A binder for this site on a secreted protein from Puccinia striiformis had to cover exposed aliphatic and aromatic side chains while accommodating the hydroxyl groups and positive charges around them. The starting point was an 80-residue minibinder. Every structure and binding outcome here was computed, and none came from experiment.

Target sequence: MNFSSFSMMLILGLIHCGATYARFPCNNPAYPGPHQATCSRPMKPSDFDPDFPPKKRERWMKSMSIVAPAKPSGGHLTCEHVSIDGHPSEKDKCCKFPKPLEAGNHDNYFNSILATLCYNA

Starting binder: GTIIIRFEIPGRILEFTFKVDEKVDEDDIEKFLKKALKKLIKIIKEFIQNEIGKDEDDEEIYEALIEILKILESILMNLD

The predicted pose of the binder on its target:
């Protein structure tokens, strides 16, 4: 019996709980109402048309993020291994968008607007 | 100067009044516009946080105000 079985169950339990529940749900009582579990990353040069002016692109890139819905995994929602238009997700957010993001889609927002619509998970 | 901005949204008219301490200078009108835009953006964000959600019918107003914010932020970014 035993010590090694017990250790394995604890390790699996900790991995499951840590990866799953710490990031979502979106149930912070300071922010009432339904919020969508959302993944985000900063915009990158590849997100702009090639003819977008380079100096303007640099300013806009620093001020904007791309968002996508968190994906289902094992009975929970997660941003782990979520790719948004070719680049990995970097932040977990709980957002009240005017229209919910649809699975498989992404959208972009100014960071200042996201700060109004979202809280960090 | 005092600025009055009126938004006509379906079913509602929203009017915001604010002051900009900057005097309008013909050679520096861009500075005045940047300051006015920053104040307007702040006022709209505060309105969303403080006033939206009191009534179930607020969803159309919320959607309209977010679209307005997107436009205002874009204009401000282009002035830099």
């Amino acid at each position: 019996m035993n010590f090694s079985s017990f250790s394995m169950m604890l390790i699996l339990g900790l991995i499951h709980c840590g990866a799953t529940y710490a990031r979502f749900p979106c149930n912070n009582p300071a922010y009432p109402g339904p919020h969508q579990a959302t993944c985000s990353r900063p915009m990158k040069p590849s997100d702009f048309d090639p003819d977008f002016p380079p100096k303007k692109r640099e300013r806009w890139m620093k001020s904007m993020s791309i968002v996508a819905p968190a994906k289902p995994s094992g009975g929970h929602l997660t941003c782990e291994h979520v790719s948004i238009d070719g680049h990995p997700s970097e932040k977990d957010k709980c957002c009240k968008f005017p229209k919910p993001l649809e699975a498989g889609n992404h959208d972009n927002y100014f960071n200042s607007i996201l700060a109004t619509l979202c809280y960090n998970a | 100067g005092t600025i009055i901005i009126r938004f006509e949204i379906p079913g509602r008219i929203l009017e915001f009044t604010f002051k900009v301490d900057e005097k309008v200078d013909e050679d520096d009108i861009e500075k005045f516009l940047k300051k006015a835009l920053k104040k307007l953006i702040k006022i709209i964000k505060e309105f969303i946080q403080n006033e939206i959600g009191k009534d179930e019918d607020d969803e159309e107003i919320y959607e309209a105000l977010i679209e307005i914010l997107k436009i205002l932020e874009s204009i401000l970014m282009n002035l830099d």

In the starting model, binder helix 2 ran from target Pro98 and Leu117, past Ile113 and Phe110, to Arg59 and Trp60, while helix 1 touched target Ser112. Each variant was compared with its parent, the best design up to that point.

## Variant 1

All told, the K45F+E63Q+L69Q variant was predicted to bind more weakly than the parent. Binder Lys45 had rested on target Ser112, Glu63 had paired with target Lys99, and Leu69 had covered target Ile113. Placing polar glutamine against isoleucine may have been costly, but no reliable pose emerged to test this.

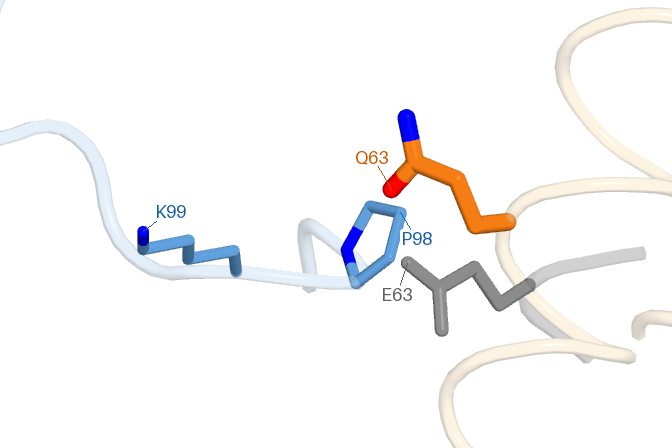
E63Q beside target Pro98 and Lys99, with the old side chain gray, the new one orange and target residues blue. These views use one predicted model apiece and draw its polar contacts as dashes; the description keeps to bonds found in a majority of the models.

## Variant 2

Y62L+E73N probably left the binder less tightly bound, according to the prediction. Binder Tyr62 had hydrogen-bonded to the backbone of target Lys96, and Glu73 to target Ser112. Leucine lacks the hydroxyl and asparagine has a shorter reach, so either bond may have been lost, although the variant's placement was uncertain.

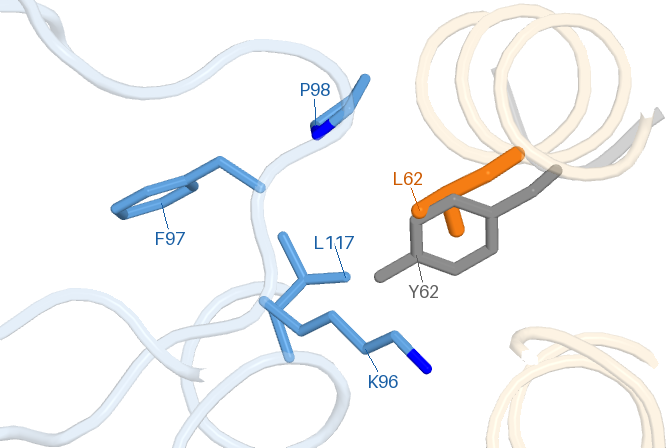
Y62L beside target Lys96, Phe97, Pro98 and Leu117.

## Variant 3

Against the target, the K45L+E63A form was predicted to outperform the parent. Binder Leu45 kept the contact with target Ser112 and added Thr116, whose methyl group plausibly suited a nonpolar neighbor, while binder Ile66 gained target Ile113. Binder Ala63 only grazed target Pro98 and gave up the salt bridge to Lys99, which therefore seemed dispensable. Both swaps were carried forward.

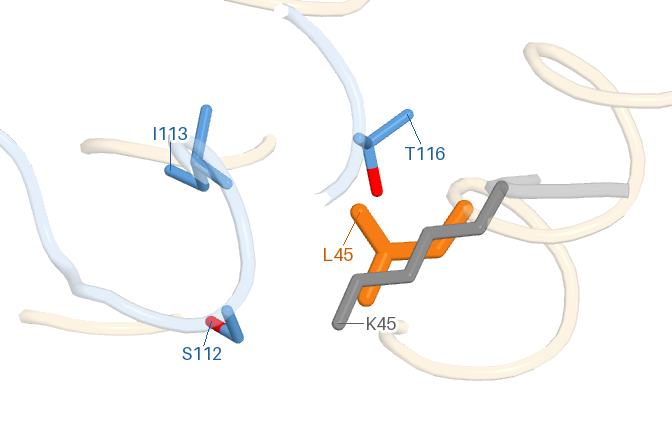
K45L beside target Ser112, Ile113 and Thr116.

## Variant 4

Overall, the L69W+E73Y+N78M variant had weaker computed binding and no dependable pose. Binder Leu69 and Glu73 had fitted against target Ile113 and Phe110, respectively, where larger rings may have been crowded. Methionine also could not reproduce the hydrogen bond from binder Asn78 to target Lys56.

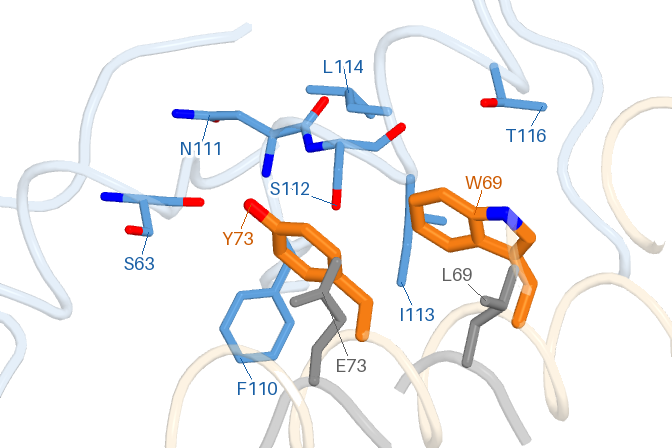
L69W+E73Y laid onto the parent's pose, near target Phe110, Ser112 and Ile113.

## Variant 5

E73K+S74E+D80A was expected to leave the binder far less tightly bound. The swaps reversed the charge facing target Ser112, put a carboxylate near target Trp60 and Phe110, and removed an acidic side chain from beside target Arg59. Any of these could have hurt, and the complex could not be modelled with confidence.

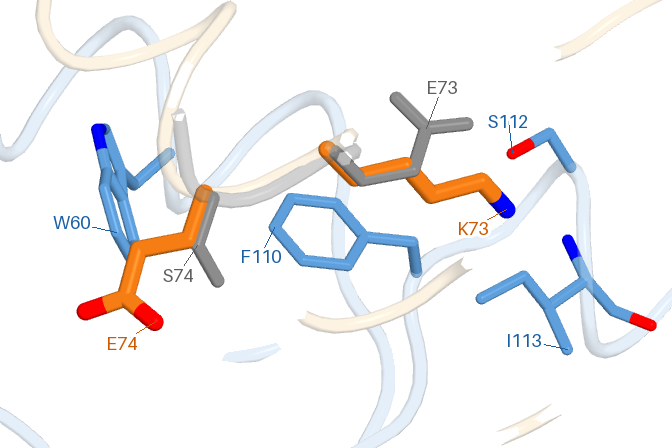
E73K+S74E laid onto the parent's pose, near target Trp60, Phe110, Ser112 and Ile113.

## Variant 6

The D25N+Y62M+E73N form performed worse than the parent in prediction, with no settled placement. Binder Asp25 had made no lasting target contact. As in variant 2, the side chains hydrogen-bonded to target Lys96 and Ser112 were replaced together, so their contributions could not be separated.

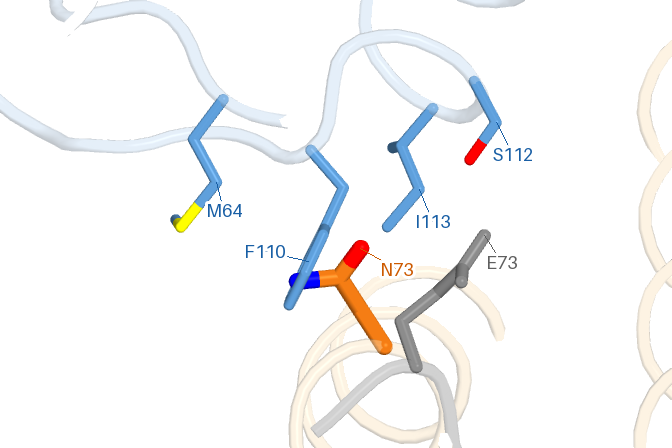
E73N laid onto the parent's pose, near target Met64, Phe110, Ser112 and Ile113.

## Variant 7

On balance, the I66L+K70I+S74T variant was predicted to bind more weakly. Binder Ile66 had nestled among target Pro98, Ile113 and Leu117, Lys70 had lain on target Tyr109, and Ser74 had brushed target Trp60 and Phe110. Altered branching may have spoiled this fit, but the new pose was too uncertain to tell.

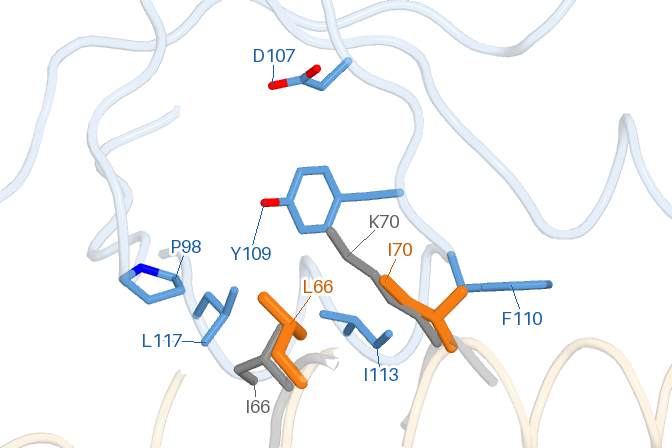
I66L+K70I beside target Pro98, Tyr109, Ile113 and Leu117.

## Variant 8

E56R+Y62W+K70R left the modelled binding about as tight as before. Binder Arg70 formed a salt bridge with target Asp107 and hydrogen bonds to Tyr109 and the Asn108 backbone. Binder Trp62, however, lost target Lys96 and Leu117 and scarcely reached Pro98, while binder Arg56 made no stable contact. Gains and losses may have cancelled, and the parent was retained.

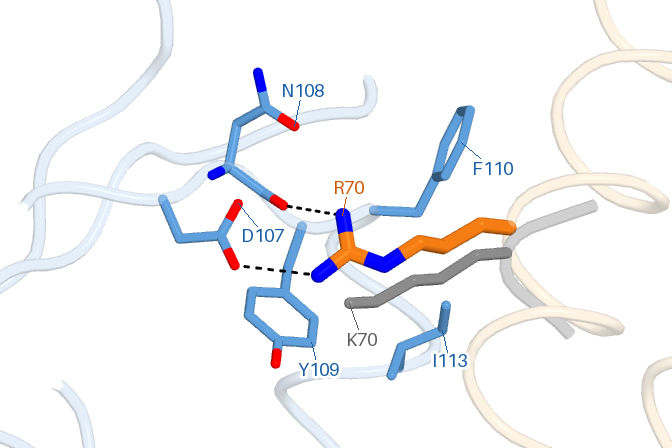
K70R beside target Asp107, Asn108 and Tyr109.

## Variant 9

Against the target, the I48V+E56V+K70I form was predicted to fare far worse and gave no trustworthy pose. Binder Ile48 had met target Thr116, which the shorter valine might not reach, whereas binder Glu56 had lacked a steady partner. K70I again replaced a flexible chain beside target Tyr109 with a branched one, another possible cost.

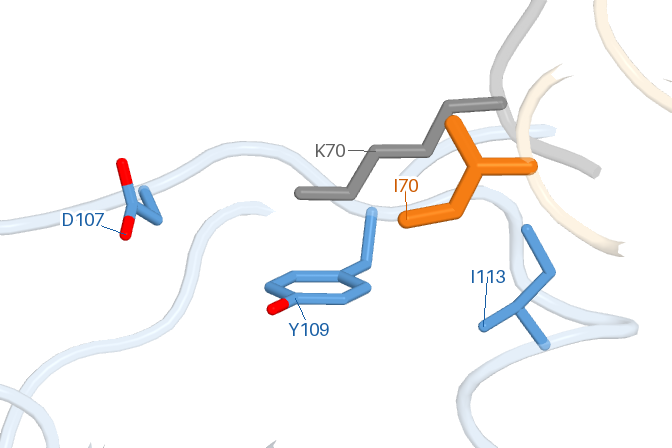
K70I beside target Asp107, Tyr109 and Ile113.

## Variant 10

All told, the Q49E+I66V+M77F variant showed weaker computed binding. It placed a charge by target Thr116, trimmed the side chain among target Pro98, Ile113 and Leu117, and set a rigid ring by target Arg59 and Trp60. Without a credible pose, the cause remained unresolved.

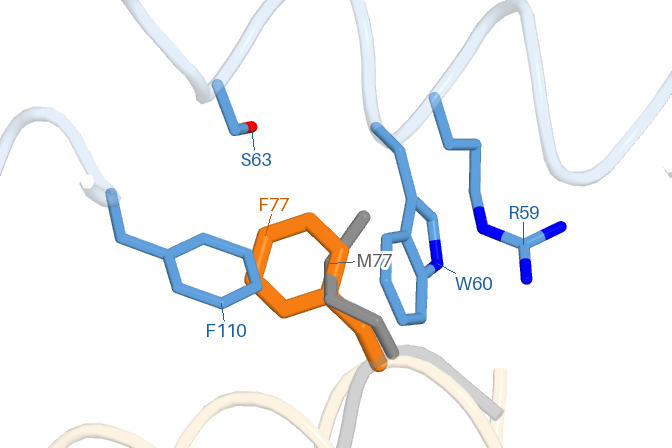
M77F beside target Arg59, Trp60, Ser63 and Phe110.

## Variant 11

D57A+E59P+M77L was predicted to leave the binder much more tightly bound. Binder Leu77 settled against target Trp60, Ser63 and Phe110, with a backbone hydrogen bond to Arg59, suggesting that compact leucine suited this aromatic patch. Binder Pro59 reached target Pro98, while binder Ala57 had no steady contact. Binder Ile52 gained target Leu117 and replaced binder Tyr62 as the hydrogen-bond partner of target Lys96. All three swaps were kept, although none could be credited alone.

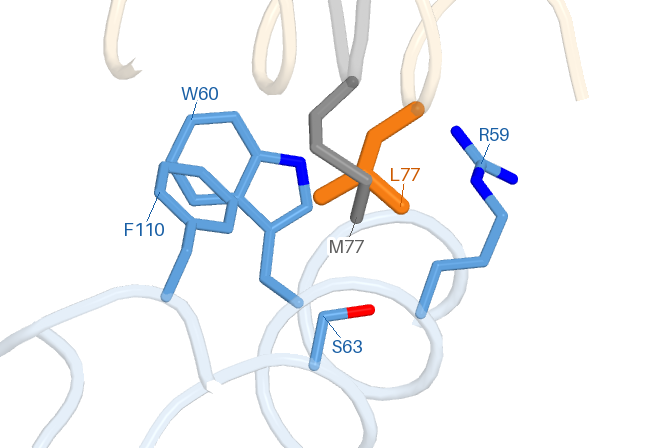
M77L beside target Arg59, Trp60, Ser63 and Phe110.

## Variant 12

The I48H+I52H form performed far worse than the parent in the calculation and could not be placed reliably. The binder's two isoleucines had covered target Thr116 and Leu117. Polar imidazole rings were probably a poor match for those methyl-bearing side chains.

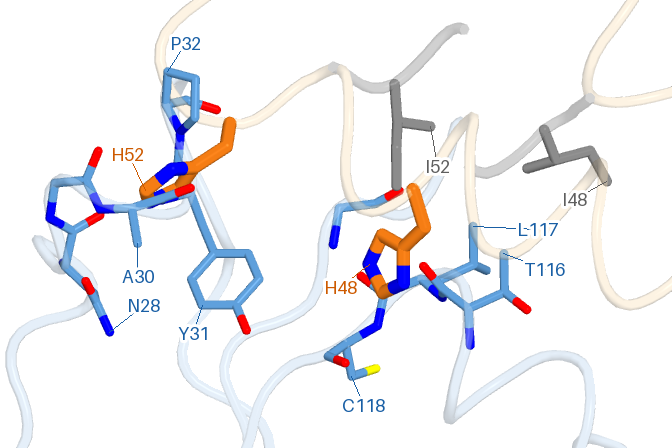
I48H+I52H laid onto the parent's pose, near target Lys96, Thr116 and Leu117.

## Variant 13

Overall, the P10S+E51V+Y62M variant was predicted to bind more strongly. Binder Met62 kept target Pro98 but lost Leu117, and binder Ser10 and Val51 made no persistent contacts. Binder Asp55 reached target Pro32, while binder Ile52 traded its hydrogen bond to target Lys96 for packing. These shifts did not clearly explain the gain, but the tolerance of Y62M cast suspicion on E73N in variant 6. This variant became the parent.

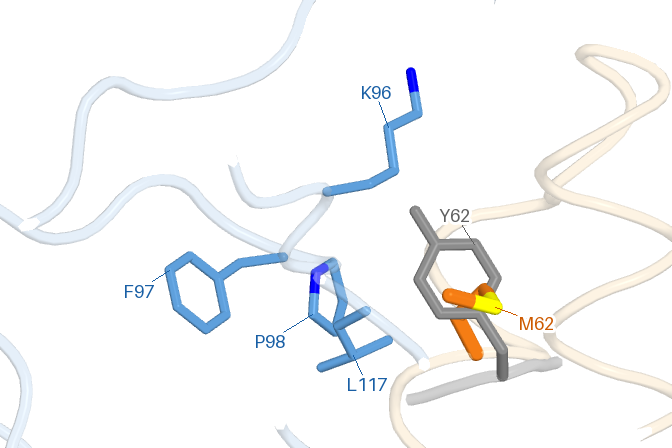
Y62M beside target Lys96, Phe97, Pro98 and Leu117.

## Variant 14

I48L+K70N probably left the binder about as tightly bound, by the prediction. Binder Leu48 stayed nonpolar but only brushed target Thr116. Binder Asn70 skimmed target Phe110 and Ile113 just as lysine had, so little seemed at stake there. Neither swap was adopted.

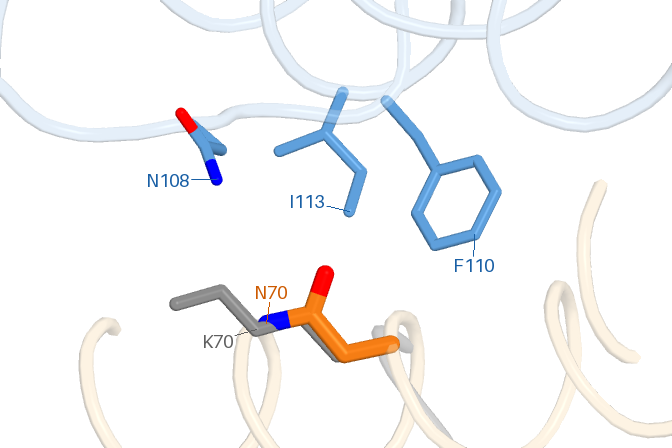
K70N beside target Asn108, Phe110 and Ile113.

## Variant 15

Against the target, the L45F+I48R+L69I form was computed to do far worse, with no convincing pose. Binder Leu45, Ile48 and Leu69 had together covered target Ser112, Ile113 and Thr116. A bulky ring, a new charge or shifted branching could each have disrupted that packing.

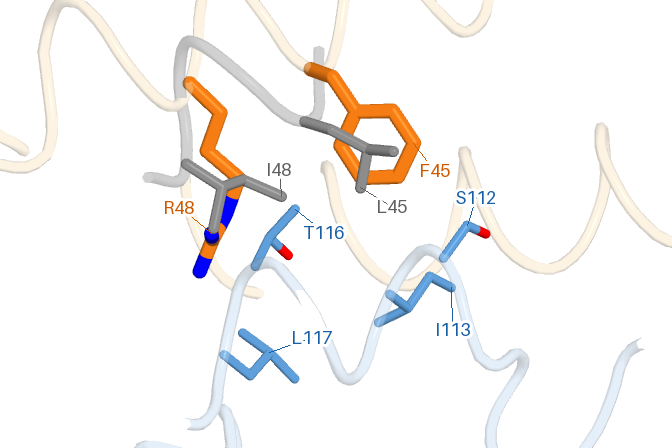
L45F+I48R beside target Ser112, Ile113, Thr116 and Leu117.

## Variant 16

On balance, the E73D+L77E+N78G variant was predicted to bind far more weakly, and its placement was uncertain. Binder Asp73 may have been too short to reach target Ser112, and Glu77 put a charge where leucine had covered target Trp60. Binder Asn78 had made only glancing contacts, but glycine could have loosened the helix.

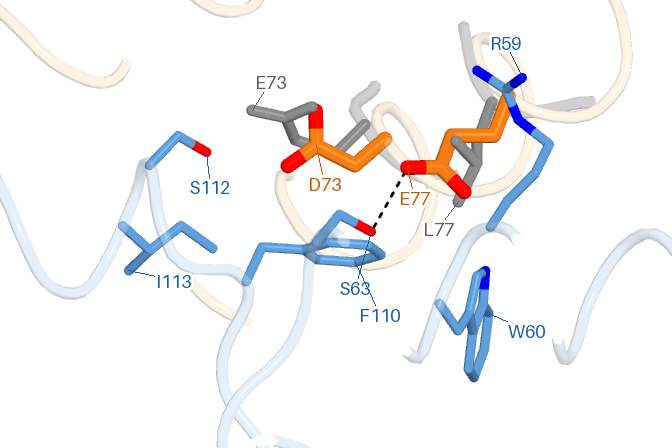
E73D+L77E beside target Arg59, Trp60, Phe110 and Ser112.

## Variant 17

L45G+I66V+L77Y was expected to leave the binder much less tightly bound. Binder Gly45 lost target Ser112 and Ile113 and hardly met Thr116, and binder Val66 also lost target Ile113. Binder Tyr77 hydrogen-bonded to target Ser63 and, through its backbone, Arg59, but left Trp60. The new polar contacts apparently could not repay the lost packing.

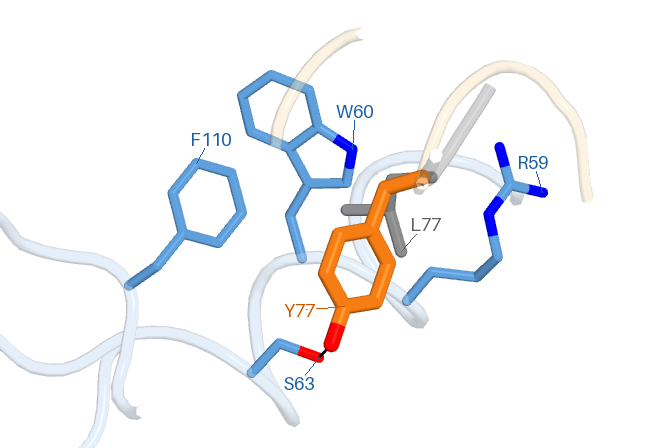
L77Y beside target Arg59, Trp60, Ser63 and Phe110.

## Variant 18

The L45I+P59L+M62Q form performed far worse than the parent in prediction. Binder Ile45 and Gln62 held no steady contacts, and Leu59 merely grazed target Pro98, as proline had. Binder Ile48 lost target Thr116, and binder Ile52 moved from target Lys96 and Leu117 to Thr116, suggesting that helix 1 had slipped. The parent stood.

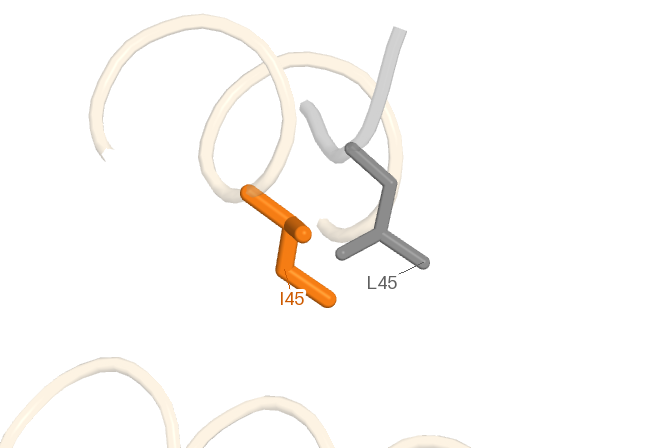
L45I with the parent laid onto the new pose and no target residue close enough to draw.

## The resulting design

Variant 13 was the best overall. It carried P10S+K45L+E51V+D57A+E59P+Y62M+E63A+M77L, had a confidently modelled interface and was predicted to bind far better than the start.

Final sequence: GTIIIRFEISGRILEFTFKVDEKVDEDDIEKFLKKALKKLIKIILEFIQNVIGKDEADPEIMAALIEILKILESILLNLD

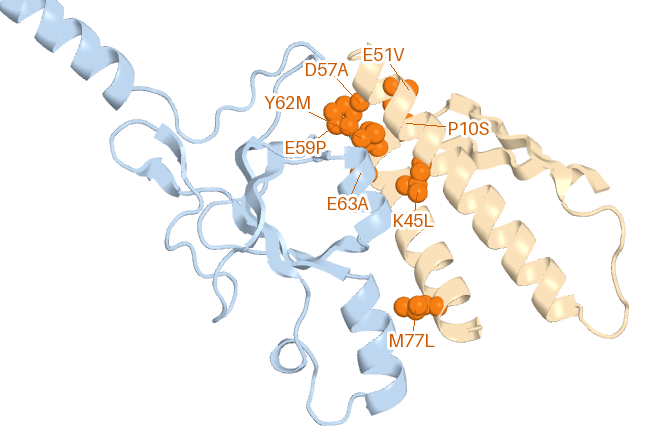
The final complex, with the target pale blue, the binder pale orange and side chains that differ from the start as orange spheres.

The predictions favored medium-sized aliphatic side chains on both binder helices. On helix 1, Leu45 covered target Ser112, Ile113 and Thr116, Ile48 met target Thr116, and Ile52 met target Lys96 and Leu117. On helix 2, Met62, Ala63 and Ile66 gathered around target Pro98, Ile66 and Leu69 covered target Ile113, and Leu77 lay against target Arg59 and Trp60. Binder Glu73 supplied a hydrogen bond to target Ser112, and every variant replacing it fared worse.

Because swaps always came in groups, preferences at single positions remained inferences. The binder tolerated leucine at 48 and arginine or asparagine at 70. The predictions argued against shrinking, enlarging or rebranching Leu45, altering Ile66, placing polar or charged groups at 48 and 52, and putting an aromatic ring or an acid at 77.